# Shaping a helical minibinder against CheW

The target is the purine-binding chemotaxis protein CheW from a gammaproteobacterium, a member of a family that couples chemoreceptors to the kinase CheA.

Target sequence: MSPLSTRDPLAILHDMERRSRAHAIGMPQREEVKVGWSGIAFRVGKENLLVHADEILEILTYPAITRVPGTQAWVKGVANVRGNLLPVMDLGGYLNGHRTPVNRTTRVLVSNQQGVFVGLVVDEVLGQRQFDEDERFTWDAANDDALDSTPYSAEGFRRDEETWRVFKLGQLTTQSRFMQVAV

The binder, a 67-residue miniprotein with three helices, starts from this sequence: MDEELKELIRKQIDKLEAKAETSPDREEILELVREYREALASDNGEEDISEYFFKATYEINKERDRQ

Co-folded model of the target and the binder:
Amino acid sequence: MSPLSTRDPLAILHDMERRSRAHAIGMPQREEVKVGWSGIAFRVGKENLLVHADEILEILTYPAITRVPGTQAWVKGVANVRGNLLPVMDLGGYLNGHRTPVNRTTRVLVSNQQGVFVGLVVDEVLGQRQFDEDERFTWDAANDDALDSTPYSAEGFRRDEETWRVFKLGQLTTQSRFMQVAV
Amino acid sequence: MDEELKELIRKQIDKLEAKAETSPDREEILELVREYREALASDNGEEDISEYFFKATYEINKERDRQ
């Protein structure tokens, strides 16, 4: 049963995929357009990042935060989101000490990977993106150190002089440093 | 610990307790709820409390996914 009338980002993406397949103009196209990568684009500091939609439960505007004393600077606190207690972390703060500003573009990516339900503050969510295989860019084994390398994939894409790098939320939540919230 | 924070966390733990009634892991969850409530009642605002609450919060959310 598909929740077609909801504004849930995951439901929206799912519905878009269905309509692209089944209800294209004129005769239904049974062939899918070959896409090298598809997901959600976002920004942390100056970094253009990509995340697979399956790693995102939803995207929120910045919620009311209750601080938790004795926690790292990148731990913003907790929020009540529809009855669920959501830990909220500043992703730029965690990765490179960038204190993410809170303004009209600020968003929180909600993820639940390996049972870690968390909201990640990012500077901006740029929307759904698709890249073709000929736009693929592969990083060497020696990764760029601008942000911490572990959740960064070697997979990236280049379009219109912009470089986009795939980011793995599942890898982020396996880092022991991410789980050590107390100072 | 801020009293507003304590109340927010307490209410979330109450919700987990209520959801435990239909969980196949009811007894394990209720034991965790007891531990979390005892930790929350501590007045010292220790580092252990903060780490404990976030770990507990992750466990609470794992149960939400099962339901």

The site on CheW is largely nonpolar, combining strand residues such as Val78, Leu85, Pro87 and Met89 with loops around Pro69, Phe117 and Ala182. The binder's helix 3 lies across it, while helix 1 meets the target's Val68, Pro69 and Leu85. All structures and changes in binding described here come from computation, not measurement. Each design is compared with the baseline, the best sequence up to that point.

## Helix 1 and the far end of helix 3

Of the starting baseline and the K15M/D65N variant, the better predicted binder is the baseline. The binder's Lys15, in helix 1, only grazes target Gly83, while Asp65, in the closing loop, hydrogen-bonds to target Asn112. The variant has no reliable pose. Both swaps remove a charge, and a neutral amide may accept that hydrogen bond less well, but their effects cannot be separated.

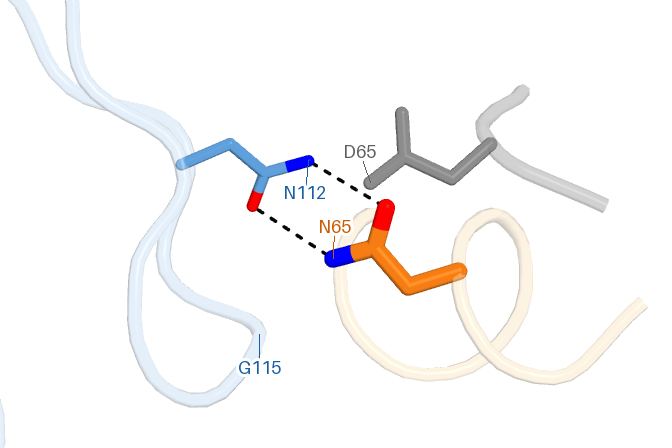
D65N beside target Asn112 and Gly115, with the old side chain in gray, the new one in orange and target residues in blue. Only one of the repeated predictions is pictured each time, with dashes for its possible hydrogen bonds; some don't hold up in repeat predictions, and the text doesn't count them.

According to the prediction, L8M/Q12Y/N61L binds worse than the baseline. The binder's Leu8 rests on target Thr66 and Leu85, and Gln12 also meets Leu85. Asn61, in helix 3, hydrogen-bonds to the Leu85 backbone and lies against target Phe117. A leucine side chain cannot make that bond and tyrosine adds bulk, so either may contribute, although the variant's placement is too uncertain to tell.

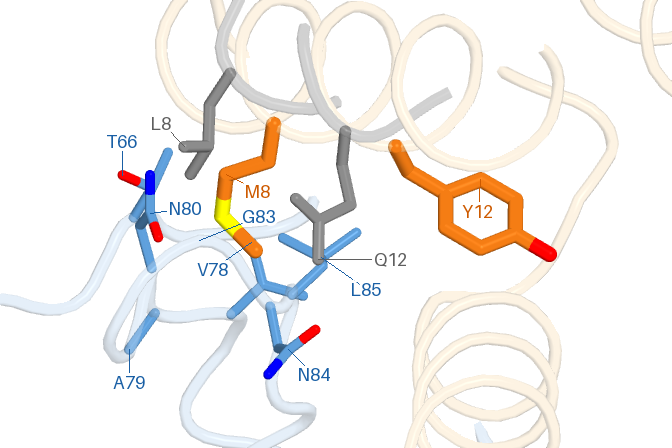
L8M and Q12Y, with the variant laid onto the earlier design's pose, near target Thr66, Val78 and Leu85.

## Helix 3 and the loops around Pro69 and Ala182

In silico, E46D/T57I should raise affinity. Early in helix 3, Glu46 has no steady partner, whereas the shorter Asp46 settles against target Pro69. Ile57 keeps threonine's contacts with target Leu85 and Pro87 while replacing a hydroxyl with hydrocarbon, which plausibly suits these nonpolar neighbors. The binder's Arg64 also shifts from target Phe117 to Asn84. Neither swap can be credited alone, and both enter the baseline.

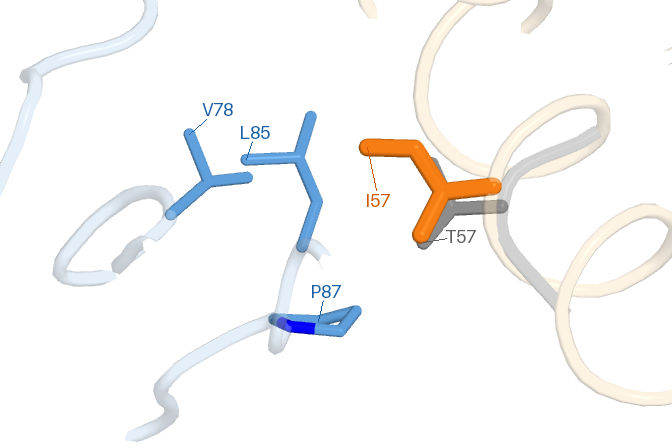
T57I among target Val78, Leu85 and Pro87.

The computed affinity of the S50A variant improves over the baseline. The binder's Ser50 initially hydrogen-bonds to the backbone of target Pro69, but by now it only brushes the Val68 to Thr71 loop, Val181 and Ala182. Ala50 makes similarly light contact, and the binder's Glu47 gains a contact with target Gly70. Alanine favors helices and leaves no hydroxyl to satisfy, which may explain the gain. S50A is kept.

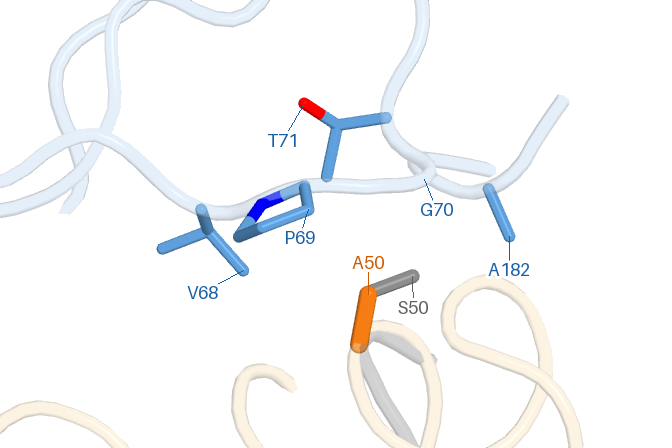
S50A beside target Val68, Pro69, Gly70, Thr71 and Ala182.

It would seem that E47R/E51K/Y58H leaves predicted affinity much lower. In the baseline, Glu47 meets target Gly70 and Val183, Glu51 lies against target Ala182 and hydrogen-bonds to its backbone, and Tyr58 covers target Pro87, Val116 and Met179. With two charges reversed and a smaller, more polar ring on helix 3, no dependable pose emerges.

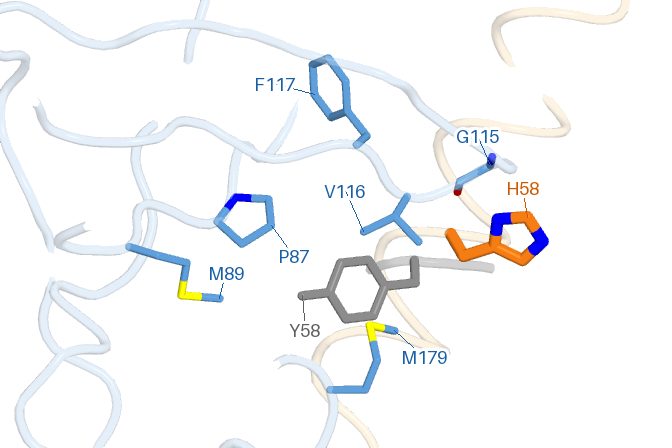
Y58H near target Pro87, Val116, Phe117 and Met179.

Between the baseline and E47R/E51K, the baseline is by far the better predicted binder. Arg47 lies against target Val183 and hydrogen-bonds to its backbone, but Lys51 scarcely reaches Ala182, losing glutamate's hydrogen bond there. The binder's Asn61 also loses its bond to target Leu85. The charge reversals are therefore costly even with Tyr58 intact, though this design cannot divide the cost between them.

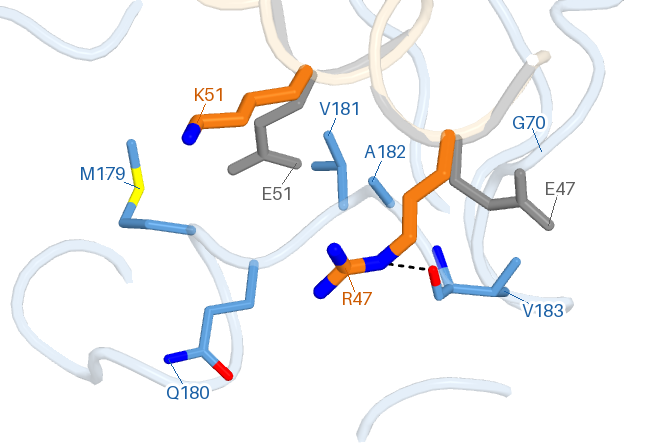
E47R and E51K near target Gly70 and the stretch from Met179 to Val183.

The D2S/A39G/E47R variant is predicted to bind better than the baseline. Binder positions 2, at the N-terminus, and 39, in helix 2, have no steady target contact before or after. Arg47 exchanges glutamate's contacts with target Gly70 and Val183 for Ala182 and Val183, while the binder's Glu51 loses its hydrogen bond to Ala182. Arginine's long side chain may suit this end of the target chain, but the gain belongs to the three swaps together, and all are carried forward. Since Arg47 is tolerated here, suspicion for the previous loss falls on Lys51.

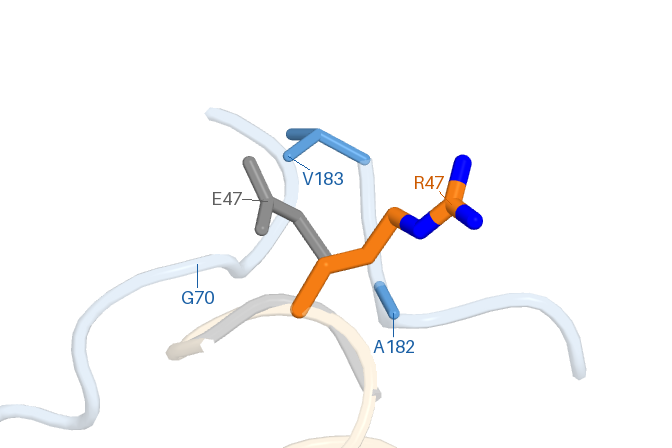
E47R beside target Gly70, Ala182 and Val183.

## The rim, the binder's scaffold and the nonpolar center

In silico, K62R should not alter affinity. Lys62, in the binder's loop after helix 3, only skims target Gly115, and Arg62 finds no lasting partner. Keeping the charge at such a peripheral position apparently changes little, and the baseline stands.

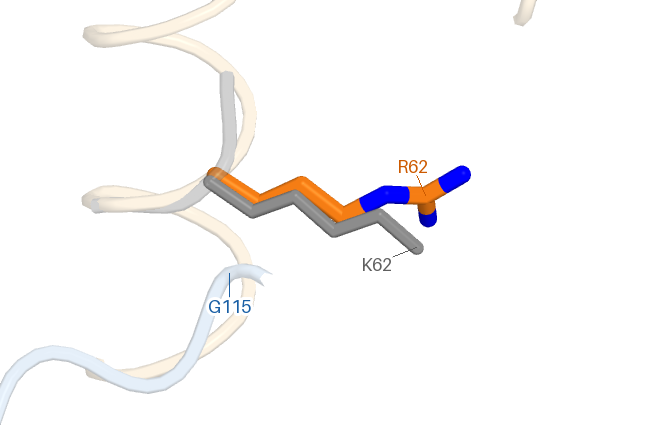
K62R near target Gly115.

For L32I, computed affinity declines sharply relative to the baseline. Neither residue at this helix 2 position makes steady contact with the target, so the contacts do not explain the loss. Isoleucine branches closer to the backbone than leucine and might disturb the binder's own packing.

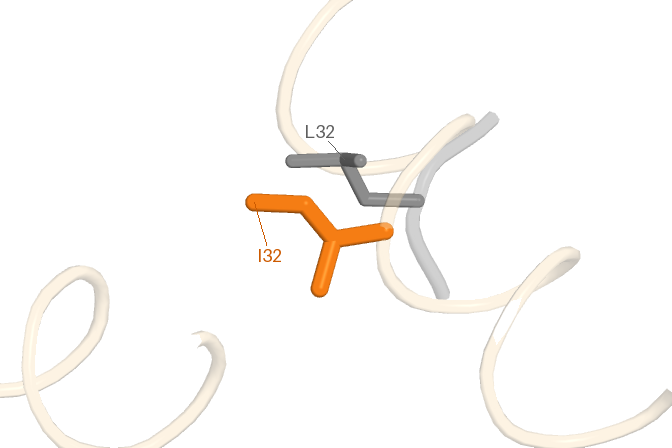
L32I, with no target residue close enough to be drawn.

L8I/F54I appears to leave predicted affinity far lower. The binder's Leu8 touches target Leu85, while Phe54, in the middle of helix 3, sits among target Val68, Val75, Gly77, Val78, Pro87, Met89 and Val181. The variant cannot be placed with confidence. Isoleucine probably fills this nonpolar pocket less well than a broad ring does, although L8I may share the blame.

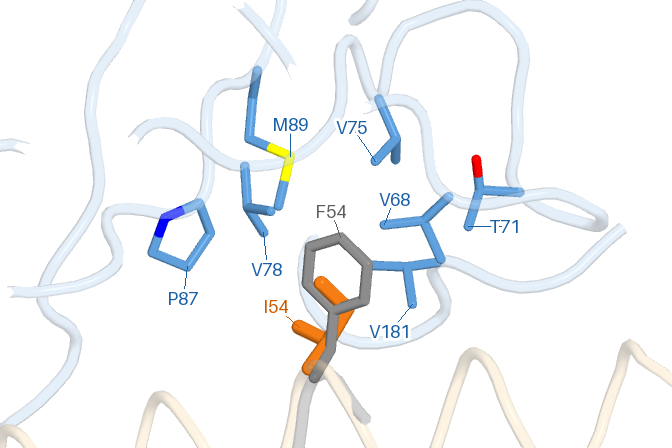
F54I among target Val68, Val75, Val78, Pro87, Met89 and Val181.

Of the baseline and M1Y/R47F, the prediction strongly favors the baseline. At the binder's N-terminus, Tyr1 keeps methionine's contact with target Pro69 and adds a hydrogen bond to its backbone. Phe47, however, gives up arginine's contacts with target Ala182 and Val183, and the binder's Asp46 leaves Pro69. The new bond evidently fails to offset what is lost, perhaps because a rigid ring cannot follow the target's tail as a flexible side chain can.

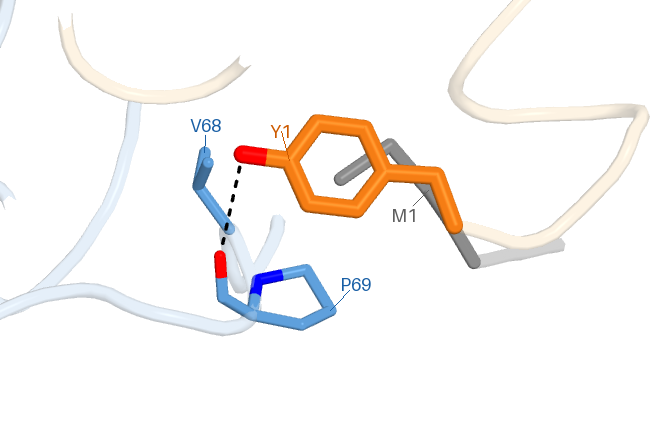
M1Y beside target Val68 and Pro69.

## From the Phe117 edge back to Ala182

According to the prediction, K11E/N61H binds better than the baseline. Position 11 in helix 1 has no steady target contact with either charge. His61 gives up asparagine's hydrogen bond to the target Leu85 backbone, but keeps the Phe117 contact, adds Asn84, and bonds through its own backbone to target Asn112. Meanwhile the binder's Met1 leaves Pro69, and Leu8 and Ile57 leave Leu85. A polar ring plausibly suits a spot between an amide and an aromatic side chain, though K11E may also contribute. Both swaps join the baseline.

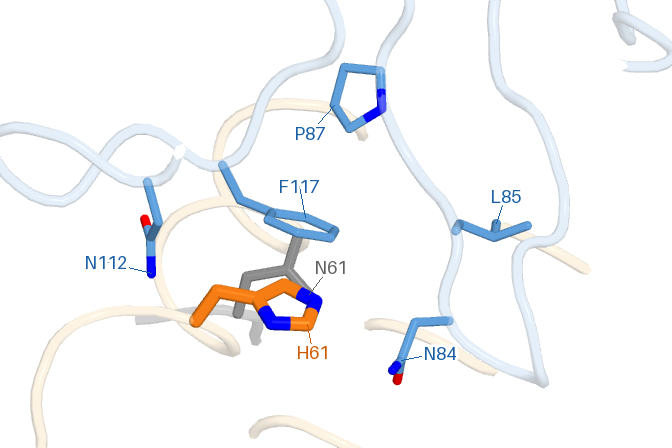
N61H among target Asn84, Leu85, Asn112 and Phe117.

In silico, L5S/H61V should lower affinity greatly. The binder's Leu5 anchors helix 1 on target Val68, and His61 links target Asn84, Phe117 and Asn112. No trustworthy pose is found for the variant. Serine offers little nonpolar surface and valine lacks histidine's reach and polarity, so either swap could be responsible.

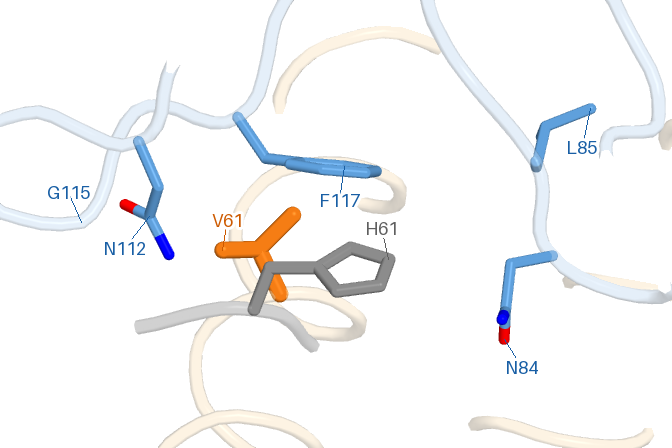
H61V near target Asn84, Asn112 and Phe117.

With Y58H, modelled affinity falls steeply from the baseline. The binder's Tyr58 lies on target Val116 and Met179, and replacing it is enough to leave the pose unresolved. Histidine is presumably too small and polar for this patch, which may also have contributed to the loss with E47R/E51K/Y58H.

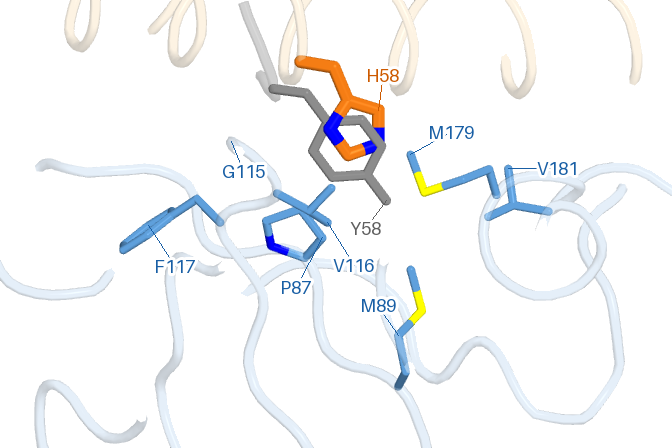
Y58H on its own, near target Pro87, Val116, Met179 and Val181.

It would seem that Q12L/H61Q leaves predicted affinity much lower. Leu12 meets target Leu85 as glutamine does. Gln61 stays against target Phe117 and hydrogen-bonds to its backbone, but loses Asn84 and Asn112. The binder's Ile57 regains Leu85, while Lys15 loses a hydrogen bond that it makes in the baseline to the target Gly83 backbone. Weaker anchoring around Gly83 and Asn84 is a possible cause, attributable to either swap.

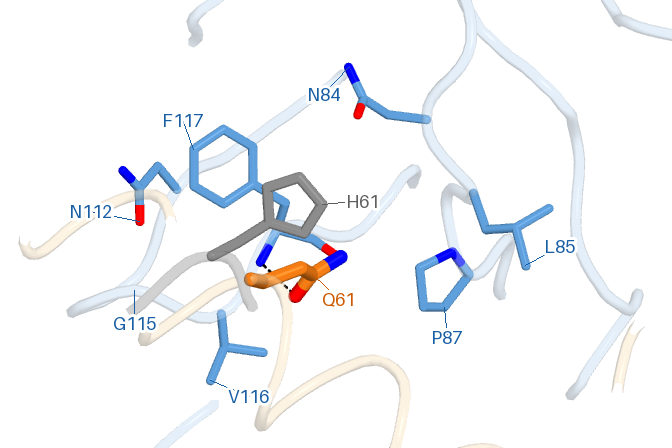
H61Q among target Asn84, Asn112 and Phe117.

Of the baseline and the E51K variant, the better predicted binder is the baseline, by a wide margin. The binder's Glu51 rests on target Ala182, which Lys51 hardly reaches. New contacts of the binder's Leu5, Leu8 and Ile57 with target Pro69, Thr66 and Leu85, respectively, do not compensate. The baseline already lacks the Glu51 hydrogen bond, so lost packing or the reversed charge is the likelier cause.

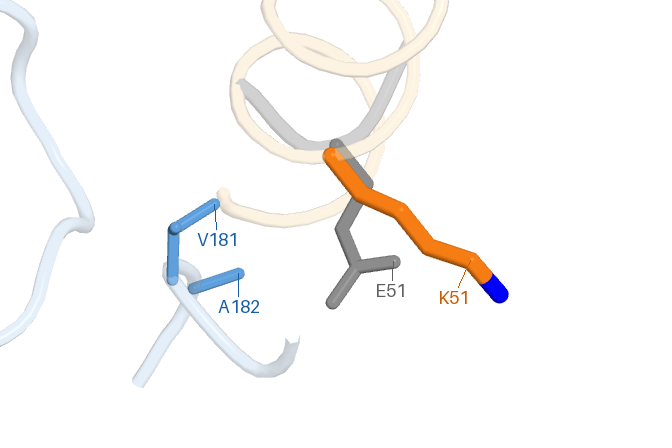
E51K beside target Val181 and Ala182.

The G45A/Y58H variant is predicted to bind far worse than the baseline. Gly45, in the binder's loop before helix 3, has no steady target contact, whereas Tyr58 covers target Val116 and Met179. The pose is again uncertain. Y58H alone produces a large loss, so G45A brings no evident rescue and its own effect remains unknown.

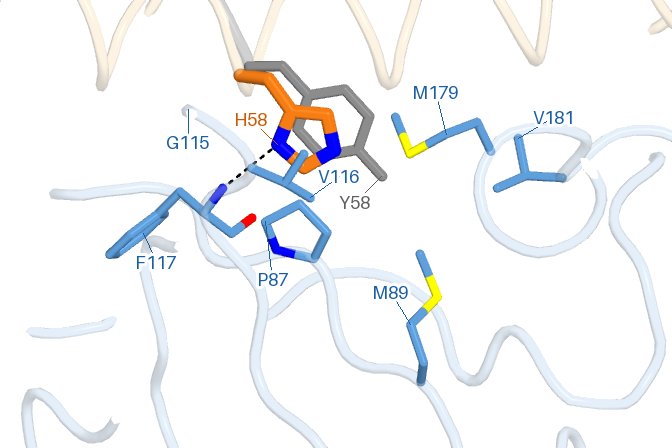
Y58H, from the G45A/Y58H design, near target Pro87, Val116 and Met179.

## The interface as a whole

The best design carries D2S/K11E/A39G/E46D/E47R/S50A/T57I/N61H. It is predicted to bind far better than the starting sequence, and its interface is modelled with confidence.

Final sequence: MSEELKELIREQIDKLEAKAETSPDREEILELVREYREGLASDNGDRDIAEYFFKAIYEIHKERDRQ

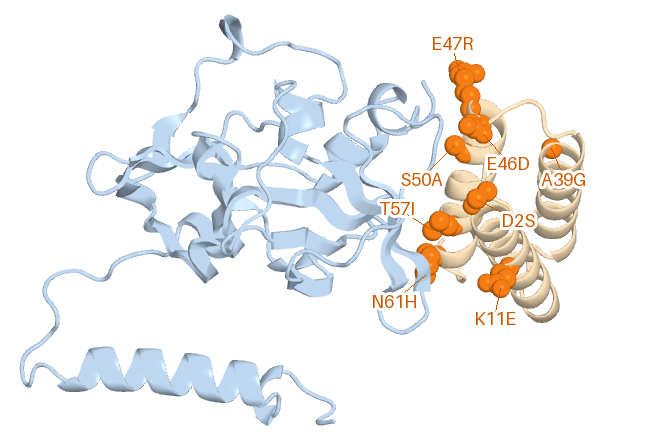
The final complex, with the target in pale blue, the binder in pale orange and side chains that differ from the start as orange spheres.

The predictions favor a binder whose helix 3 presents large aromatic side chains to the nonpolar center of the site. Phe54 sits among target Val68, Val75, Pro87, Met89 and Val181, and Tyr58 covers Val116 and Met179. Beside them, the unvaried Phe53 meets target Val68, Val78 and Leu85, and Ile57 rests on Pro87. Position 50 does better with small, nonpolar alanine than with serine.

At the edges, the predictions favor more polar residues: Glu51 against target Ala182 and, with support only from combined swaps, Asp46 at Pro69, Arg47 along Ala182 and Val183, and His61 between Asn84 and Phe117. Helix 1 completes the interface with Leu5 on target Val68, Gln12 on Leu85 and Lys15 bonded to the Gly83 backbone.

The clearest swaps to avoid are Y58H, E51K and, despite its lack of target contact, L32I, since each alone causes a large predicted loss. Shrinking Phe54, placing phenylalanine at 47, or putting leucine, valine or glutamine at 61 is also disfavored, although each appears only alongside other swaps.